# Tuning a minibinder against UPF0102 protein GX096_11730

The target is UPF0102 protein GX096_11730 from a Clostridiales bacterium.

Target sequence: MNNERITPYAKGILGESRACEYLCQRGMTPLFQRVHSPFGEIDLVMMDQDILVMAEVKTREKATLESAMLSITPAKQKRLVLTARHFLGEHAEYAEHMVRFDIVLITKEGIYHLPNAFEA

Starting binder sequence: SKKDRKVAALRAILFLYSAVRRGGRVSDEEVASVASRLSPAVAEVFREFVERLRRVPREDAWEVFKEGLREILRAVEAE

In silico complex, binder last:
């Protein structure tokens, strides 16, 4: 399982790096990337003030917003929730934080951050 | 701004998705809150699809949602 802490912001061509930079510019602090569990993966774990943010990054640079939004499915959301619970079981230091699930869409029209996109 | 309107529309689409998961059981207060961030034209489309999701059988809800997604995006792009 790869629960690497994200060092200070780094430039890259990967969609996750672009999303991380975008969120940092909006005041969030990166904590982890590519958090794995038996159930799935969390792309980014960020801190937004006192809220622990689990962010799913959808990179569809050649696609419309319609296509990107249709890629959000109940099964993927459930796996993200299960992975977040697994992560919290391994990281007692975050036990008292509120948790939020965000989506970041990277499309040919731009980057769209959807805070609190779904509930656990 | 145009980006702000698109974000509001995308959040309305996420609300329709949550309505599917809840079997159409969404309160008028929740609907009004979402609609208040939309332009009148987009809000009208949004409210129409909320009402459709309240009435359709569970097995039809996903197709209604996909139609709502497309119509909301079309409406906001027409602005």
């Amino acid at each position: 399982m790869n629960n690497e802490r994200i060092t200070p912001y780094a430039k890259g061509i990967l969609g996750e790096s672009r999303a991380c930079e975008y969120l940092c510019q909006r005041g969030m602090t990166p904590l982890f990337q590519r958090v794995h569990s038996p159930f799935g993966e969390i792309d980014l774990v960020m801190m937004d003030q006192d809220i622990l943010v689990m962010a799913e990054v959808k990179t569809r640079e050649k696609a419309t917003l319609e296509s990107a939004m249709l890629s959000i499915t109940p099964a993927k959301q459930k796996r993200l929730v299960l992975t977040a619970r697994h992560f919290l079981g391994e990281h007692a230091e975050y036990a008292e934080h509120m948790v939020r699930f965000d989506i970041v869409l990277i499309t040919k029209e731009g980057i769209y951050h959807l805070p609190n996109a779904f509930e656990a | 701004s145009k980006k702000d309107r698109k974000v509001a529309a995308l959040r309305a689409i996420l609300f329709l998705y949550s309505a599917v998961r809840r079997g159409g059981r969404v309160s008028d207060e929740e609907v009004a809150s979402v609609a208040s961030r939309l332009s009148p034209a987009v809000a009208e489309v949004f409210r129409e699809f909320v009402e459709r999701l309240r009435r359709v059988p569970r097995e039809d809800a996903w197709e209604v949602f996909k139609e709502g997604l497309r119509e909301i995006l079309r409406a906001v792009e027409a602005e």

All structures and binding effects described here are computed, and none has been measured.

## Binder helices 1 and 4

The first step combines Leu10Val and Leu69Tyr, and this variant is predicted to bind far less avidly than the starting design. Binder Leu10, in helix 1, rests against target Met69, Tyr112 and Leu114, while binder Leu69, in helix 4, meets target Glu66, Met69 and Leu70. The variant has no reliable bound arrangement. Shrinking one leucine and enlarging the other may spoil the fit around target Met69, though either mutation could be responsible.

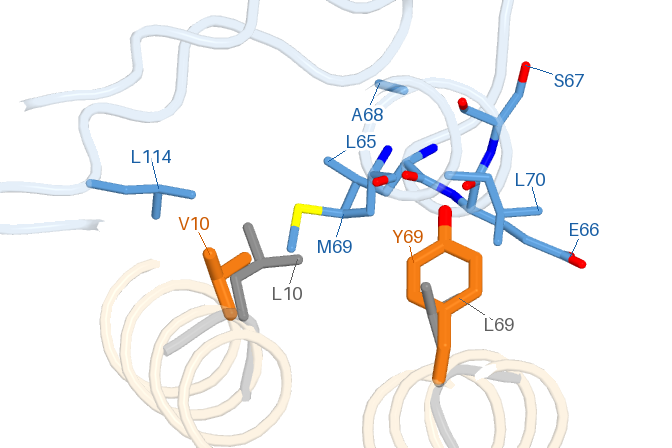
Leu10Val and Leu69Tyr laid onto the earlier pose near target Met69, Leu70 and Leu114, with old side chains gray, new ones orange and target residues blue. Dashes in these pictures mark polar contacts in a single prediction; the text follows the consensus of the predictions, so the two can differ.

The binder with Arg11Gln is predicted to be a stronger hit than the parent sequence. Arg11, in helix 1, hydrogen-bonds to the backbone of target Pro115, whereas the shorter, neutral glutamine only grazes Leu114 and Pro115. Binder Tyr17 also loses touch with target Gln77, and binder Leu69 with target Met69. These losses do not explain the gain, but Gln11 joins the parent sequence.

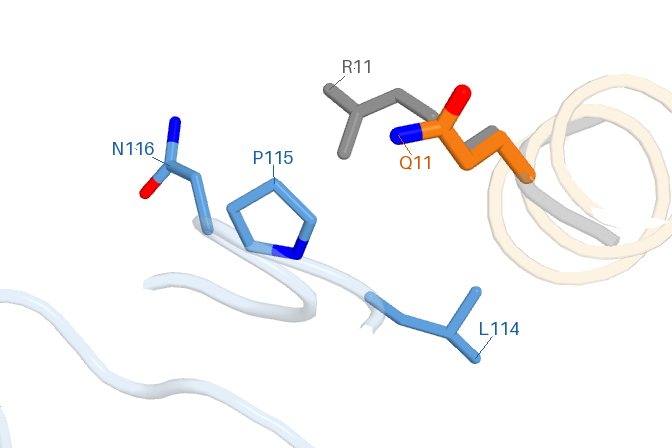
Arg11Gln beside target Leu114, Pro115 and Asn116.

Next come Leu69Ser and Arg70Met, and the computed verdict is strongly destabilizing for binding. In the parent sequence, binder Leu69 lies against target Glu66 and Leu70, and binder Arg70 forms a salt bridge with Glu66. Serine offers little nonpolar surface and methionine has no charge, which together may explain why no dependable complex emerges.

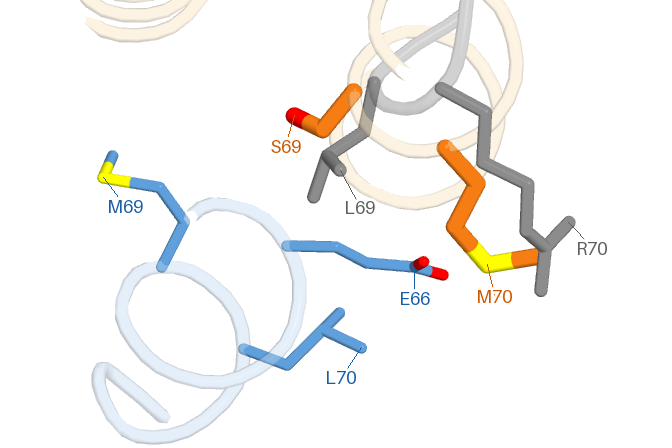
Leu69Ser and Arg70Met near target Glu66, Met69 and Leu70.

Let's turn to Lys66Ala, which is predicted to hurt binding. Binder Lys66, in helix 4, leans on target Leu70, while alanine makes no lasting contact. Binder Lys3 also slips off target Tyr112. A lysine is mostly hydrocarbon below its charged tip, and that stem probably helps cover Leu70.

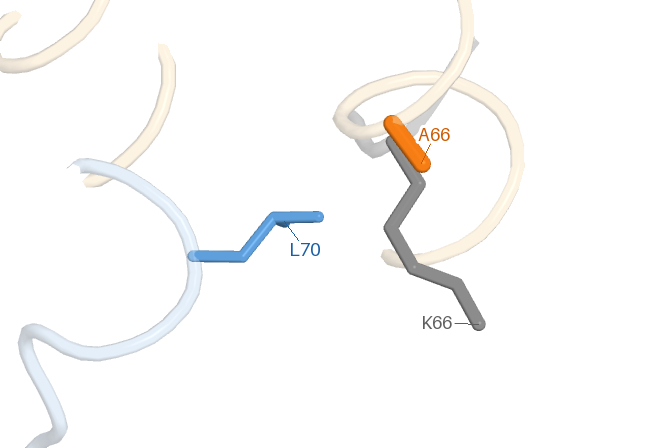
Lys66Ala beside target Leu70.

## Helix 1 and its neighbors across the interface

The variant with Leu10Val and Arg21His is expected to bind less avidly than the parent sequence. Here binder Leu10 reaches target Leu65, Met69, Tyr112 and Leu114, but valine keeps only Tyr112. Binder Arg21 merely brushes target Gln77, while histidine settles against Ala117 and Phe118. The binder shifts, bringing its Tyr17 onto target Met69 and Ile72 and pulling its Lys3 from Tyr22, Ile111 and Tyr112. An underfilled hydrophobic patch is a plausible cause, although the histidine may contribute.

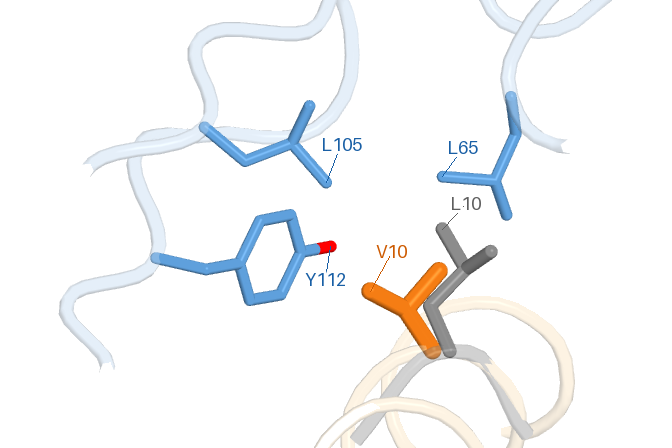
Leu10Val near target Leu65, Leu105 and Tyr112, with the old binder laid onto the new pose.

With Leu14Phe, the binder is a weaker predicted hit than the parent sequence. Phenylalanine keeps the leucine's contacts with target Met69, Leu114 and Ala117 and adds Ile103. Elsewhere, binder Tyr17 and Trp62 gain contacts, while binder Lys3 loses its hydrogen bond to target Tyr22. The contacts give no clear reason for the decline, though a rigid ring may fit this hydrophobic spot less comfortably.

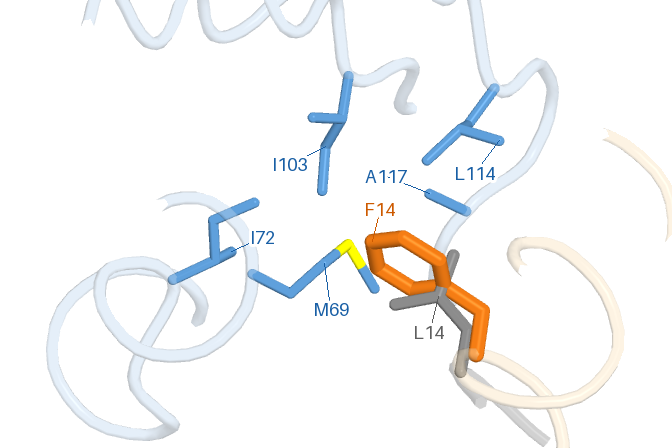
Leu14Phe among target Met69, Ile72, Ile103, Leu114 and Ala117.

For Leu10Ile with Leu73Met, the prediction is a large loss of binding. Binder Leu10 and Leu73 both touch target Leu65, with Leu73 also meeting Glu66 from helix 4. Both replacements are hydrophobic, yet the variant finds no convincing placement. Shape may matter, since isoleucine branches nearer the backbone and methionine is longer, but their effects cannot be separated.

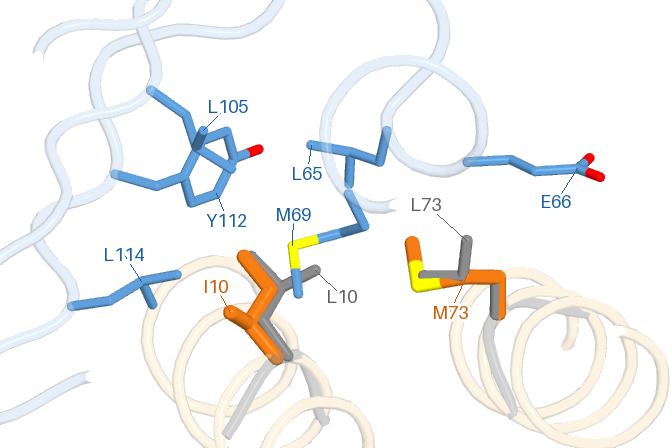
Leu10Ile and Leu73Met laid onto the earlier pose near target Leu65, Glu66, Met69 and Tyr112.

Consider Tyr17Glu with Arg70Tyr, a pair expected to hurt binding badly. Binder Tyr17 rests on target Pro74, and binder Arg70 pairs with target Glu66. The mutations replace a ring with a negative charge and remove the salt bridge, and the model yields no trustworthy complex. Methionine and tyrosine at binder position 70 both accompany large losses, but neither is tested alone.

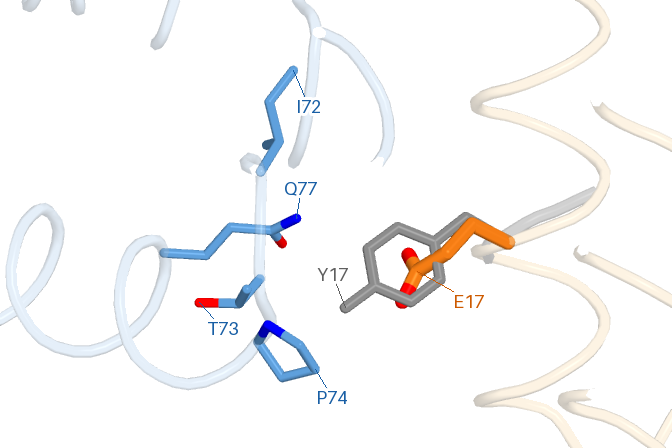
Tyr17Glu laid onto the earlier pose near target Ile72, Thr73, Pro74 and Gln77.

The Lys3Ile variant is predicted to bind about as well as the parent sequence. Binder Lys3 hydrogen-bonds to target Tyr22 and the Ile111 backbone and lies against Tyr112. Isoleucine keeps only the Tyr112 contact, while binder Arg21 gains a hydrogen bond to the target's Glu119 backbone. The lysine's bonds may add little, perhaps because water competes for them. Lys3 stays.

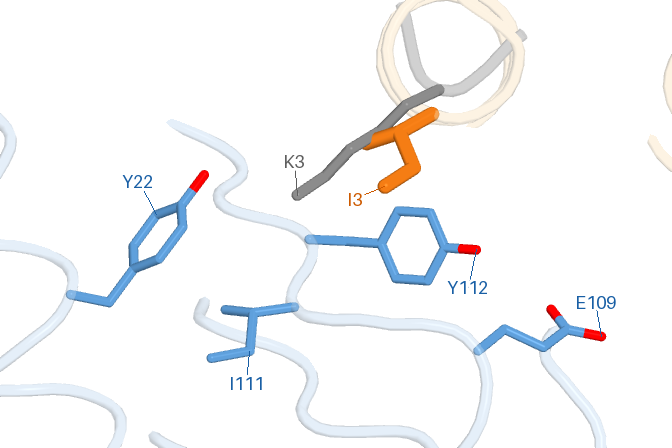
Lys3Ile near target Tyr22, Glu109, Ile111 and Tyr112.

## The margins of helix 4

The binder with Arg58Pro and Phe65Met is a stronger predicted hit than the parent sequence. Binder position 58 has no stable target contact either way, and methionine gives up the faint contact between binder Phe65 and target Leu70. Binder Tyr17 moves from target Pro74 to Ile72 and hydrogen-bonds to the Met69 backbone, while binder Trp62 takes up Pro74. The benefit is probably indirect, perhaps through how helix 4 sits, and cannot be assigned to one mutation. Both enter the parent sequence.

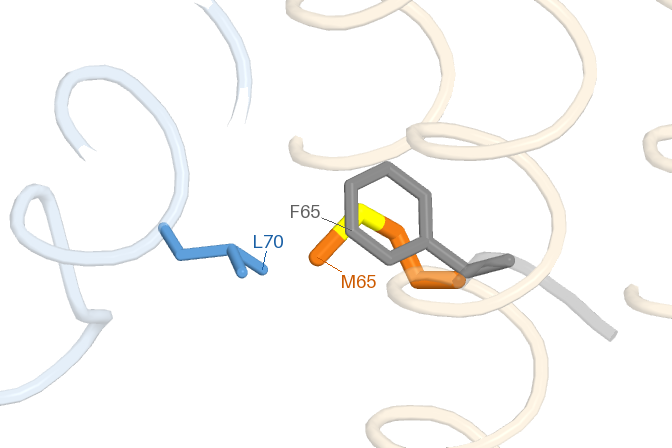
Phe65Met beside target Leu70.

The next step, Ala75Glu, is computed to be neutral for binding. Neither side chain at this binder position engages the target, so the added charge probably has little to act on. Ala75 stays.

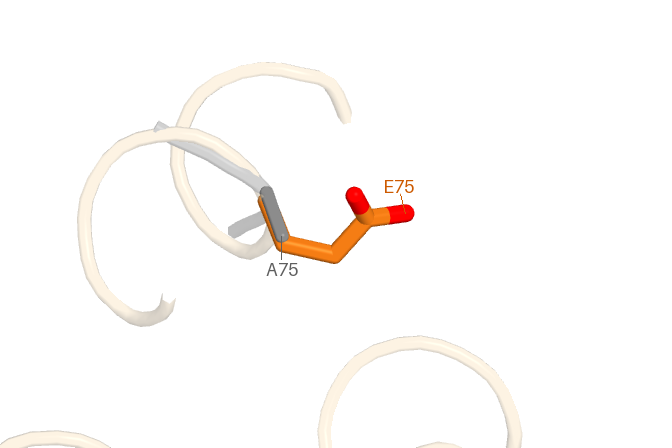
Ala75Glu, with no target residue close enough to be drawn.

Now take Glu77Asp, which leaves predicted binding essentially unchanged. Binder Glu77 sits near target Glu109, another negative charge, and the shorter aspartate withdraws from it. Any repulsion appears too mild to matter, and Glu77 is kept.

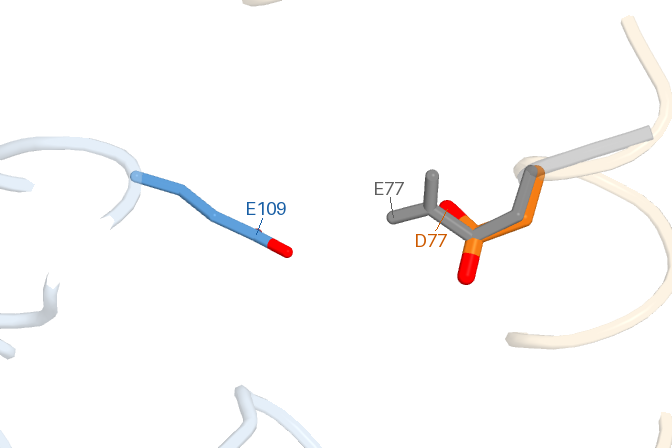
Glu77Asp near target Glu109.

## Along the target's Leu65 to Ile72 stretch

The variant with Tyr17Phe and Leu73Thr is predicted to bind less avidly than the parent sequence. Phenylalanine still touches target Ile72 but lacks the hydroxyl that bonds to the Met69 backbone. Threonine loses binder Leu73's contact with target Leu65 and only skims Glu66. Either the missing hydrogen bond or the smaller, more polar residue at 73 could account for the loss.

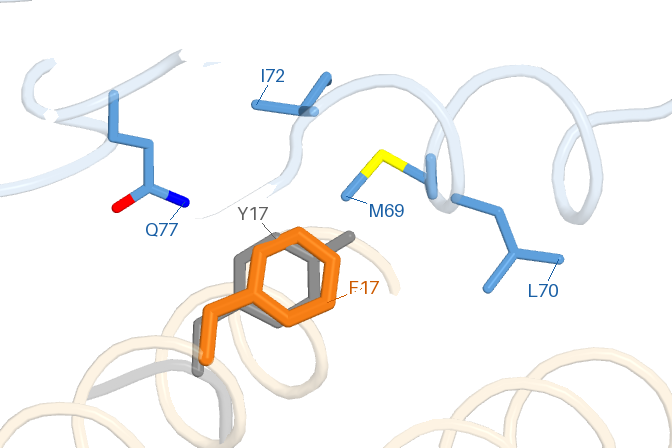
Tyr17Phe near target Met69, Leu70, Ile72 and Gln77.

With Leu10Phe, the binder is predicted to be a weaker hit than the parent sequence. The ring retains target Met69, Tyr112 and Leu114 and also reaches Leu65 and Leu105, while binder Val7 gains Tyr112. Touching more residues need not mean fitting better. This result, with the paired valine and isoleucine variants, suggests that the patch suits leucine's size and shape.

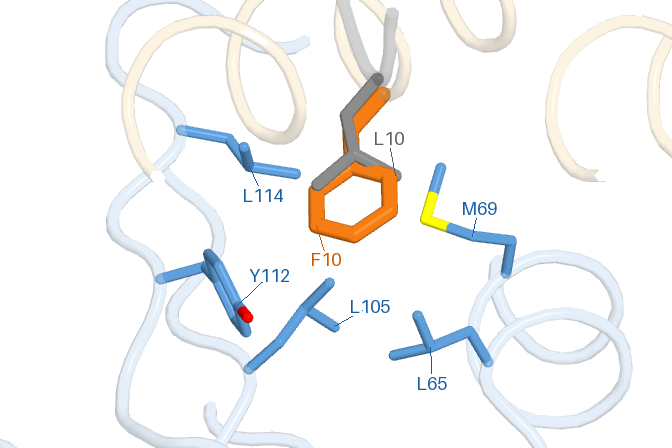
Leu10Phe among target Leu65, Met69, Leu105, Tyr112 and Leu114.

For Leu73Val, the computed verdict is neutral. Valine keeps target Glu66 but releases Leu65, and binder Tyr17 gains a hydrogen bond to the target's Ile72 backbone. The Leu65 contact thus seems dispensable, which points to threonine's polarity or the missing tyrosine hydroxyl in the earlier pair. Leu73 stays.

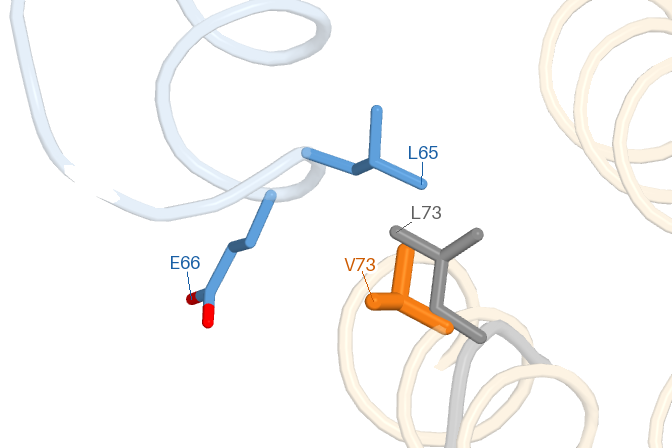
Leu73Val beside target Leu65 and Glu66.

Let's look at Tyr17Lys, which is predicted to help binding. Tyrosine bonds to the backbone of target Met69 and rests on Ile72, whereas lysine hydrogen-bonds to the backbones of both. Its flexible, positive tip plausibly suits carbonyl oxygens where the target's helix gives way to a loop. Binder Gln11 also gains a hydrogen bond to the target's Pro115 backbone, binder Leu14 reaches Ile72, and binder Arg21 replaces Trp62 against Pro74. Lys17 joins the parent sequence.

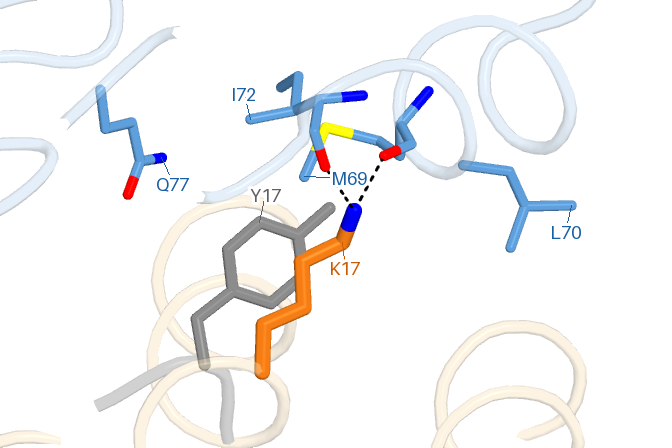
Tyr17Lys near target Met69, Leu70, Ile72 and Gln77.

## The start of helix 1

The Lys3Asn variant is expected to bind about as well as the parent sequence. Asparagine keeps the hydrogen bond to the target's Ile111 backbone but loses Tyr22 and Tyr112, and binder Val7 picks up Tyr112. As with isoleucine, the position appears forgiving, and Lys3 is retained.

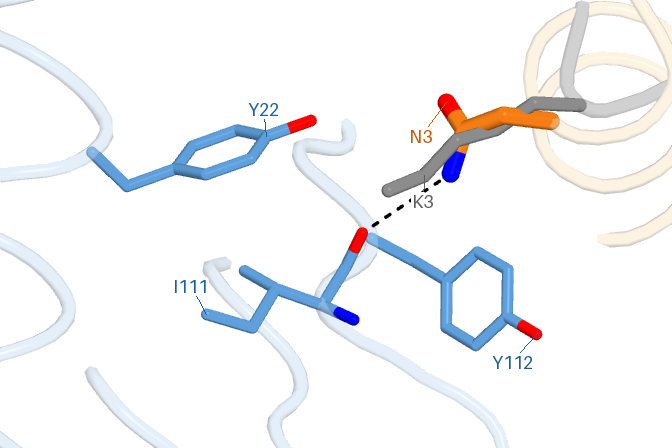
Lys3Asn near target Tyr22, Ile111 and Tyr112.

## What the target asks of a binder

The best design carries Arg11Gln, Tyr17Lys, Arg58Pro and Phe65Met. It is predicted to bind far better than the starting design, with a confidently modelled interface.

Final binder sequence: SKKDRKVAALQAILFLKSAVRRGGRVSDEEVASVASRLSPAVAEVFREFVERLRRVPPEDAWEVMKEGLREILRAVEAE

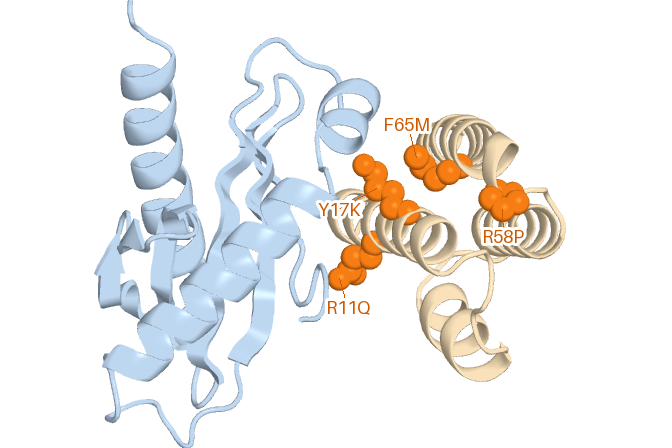
The final complex, with the target pale blue, the binder pale orange and side chains that differ from the start as orange spheres.

The predictions favor a hydrophobic center around target Met69, supplied by binder Leu10, Ile13, Leu14 and Leu69. Leucine is preferred over phenylalanine at 10 and 14, where the binder also covers target Leu114. Beside this center, they favor Lys17 donating hydrogen bonds to the target's Met69 and Ile72 backbone, and glutamine over arginine at 11, next to target Pro115.

On helix 4, they favor a long side chain such as Lys66 over target Leu70, and Pro58 with Met65 as a pair. Keeping binder Leu69 and the Arg70 salt bridge to target Glu66 looks prudent, though the evidence comes only from double mutations. Binder positions 3, 75 and 77 tolerate the replacements tried, and 73 accepts valine.

The predictions argue against aromatic bulk at 10 or 14 and alanine at 66. Less certainly, they also disfavor valine or isoleucine at 10, and a side chain at 17 that cannot donate a hydrogen bond.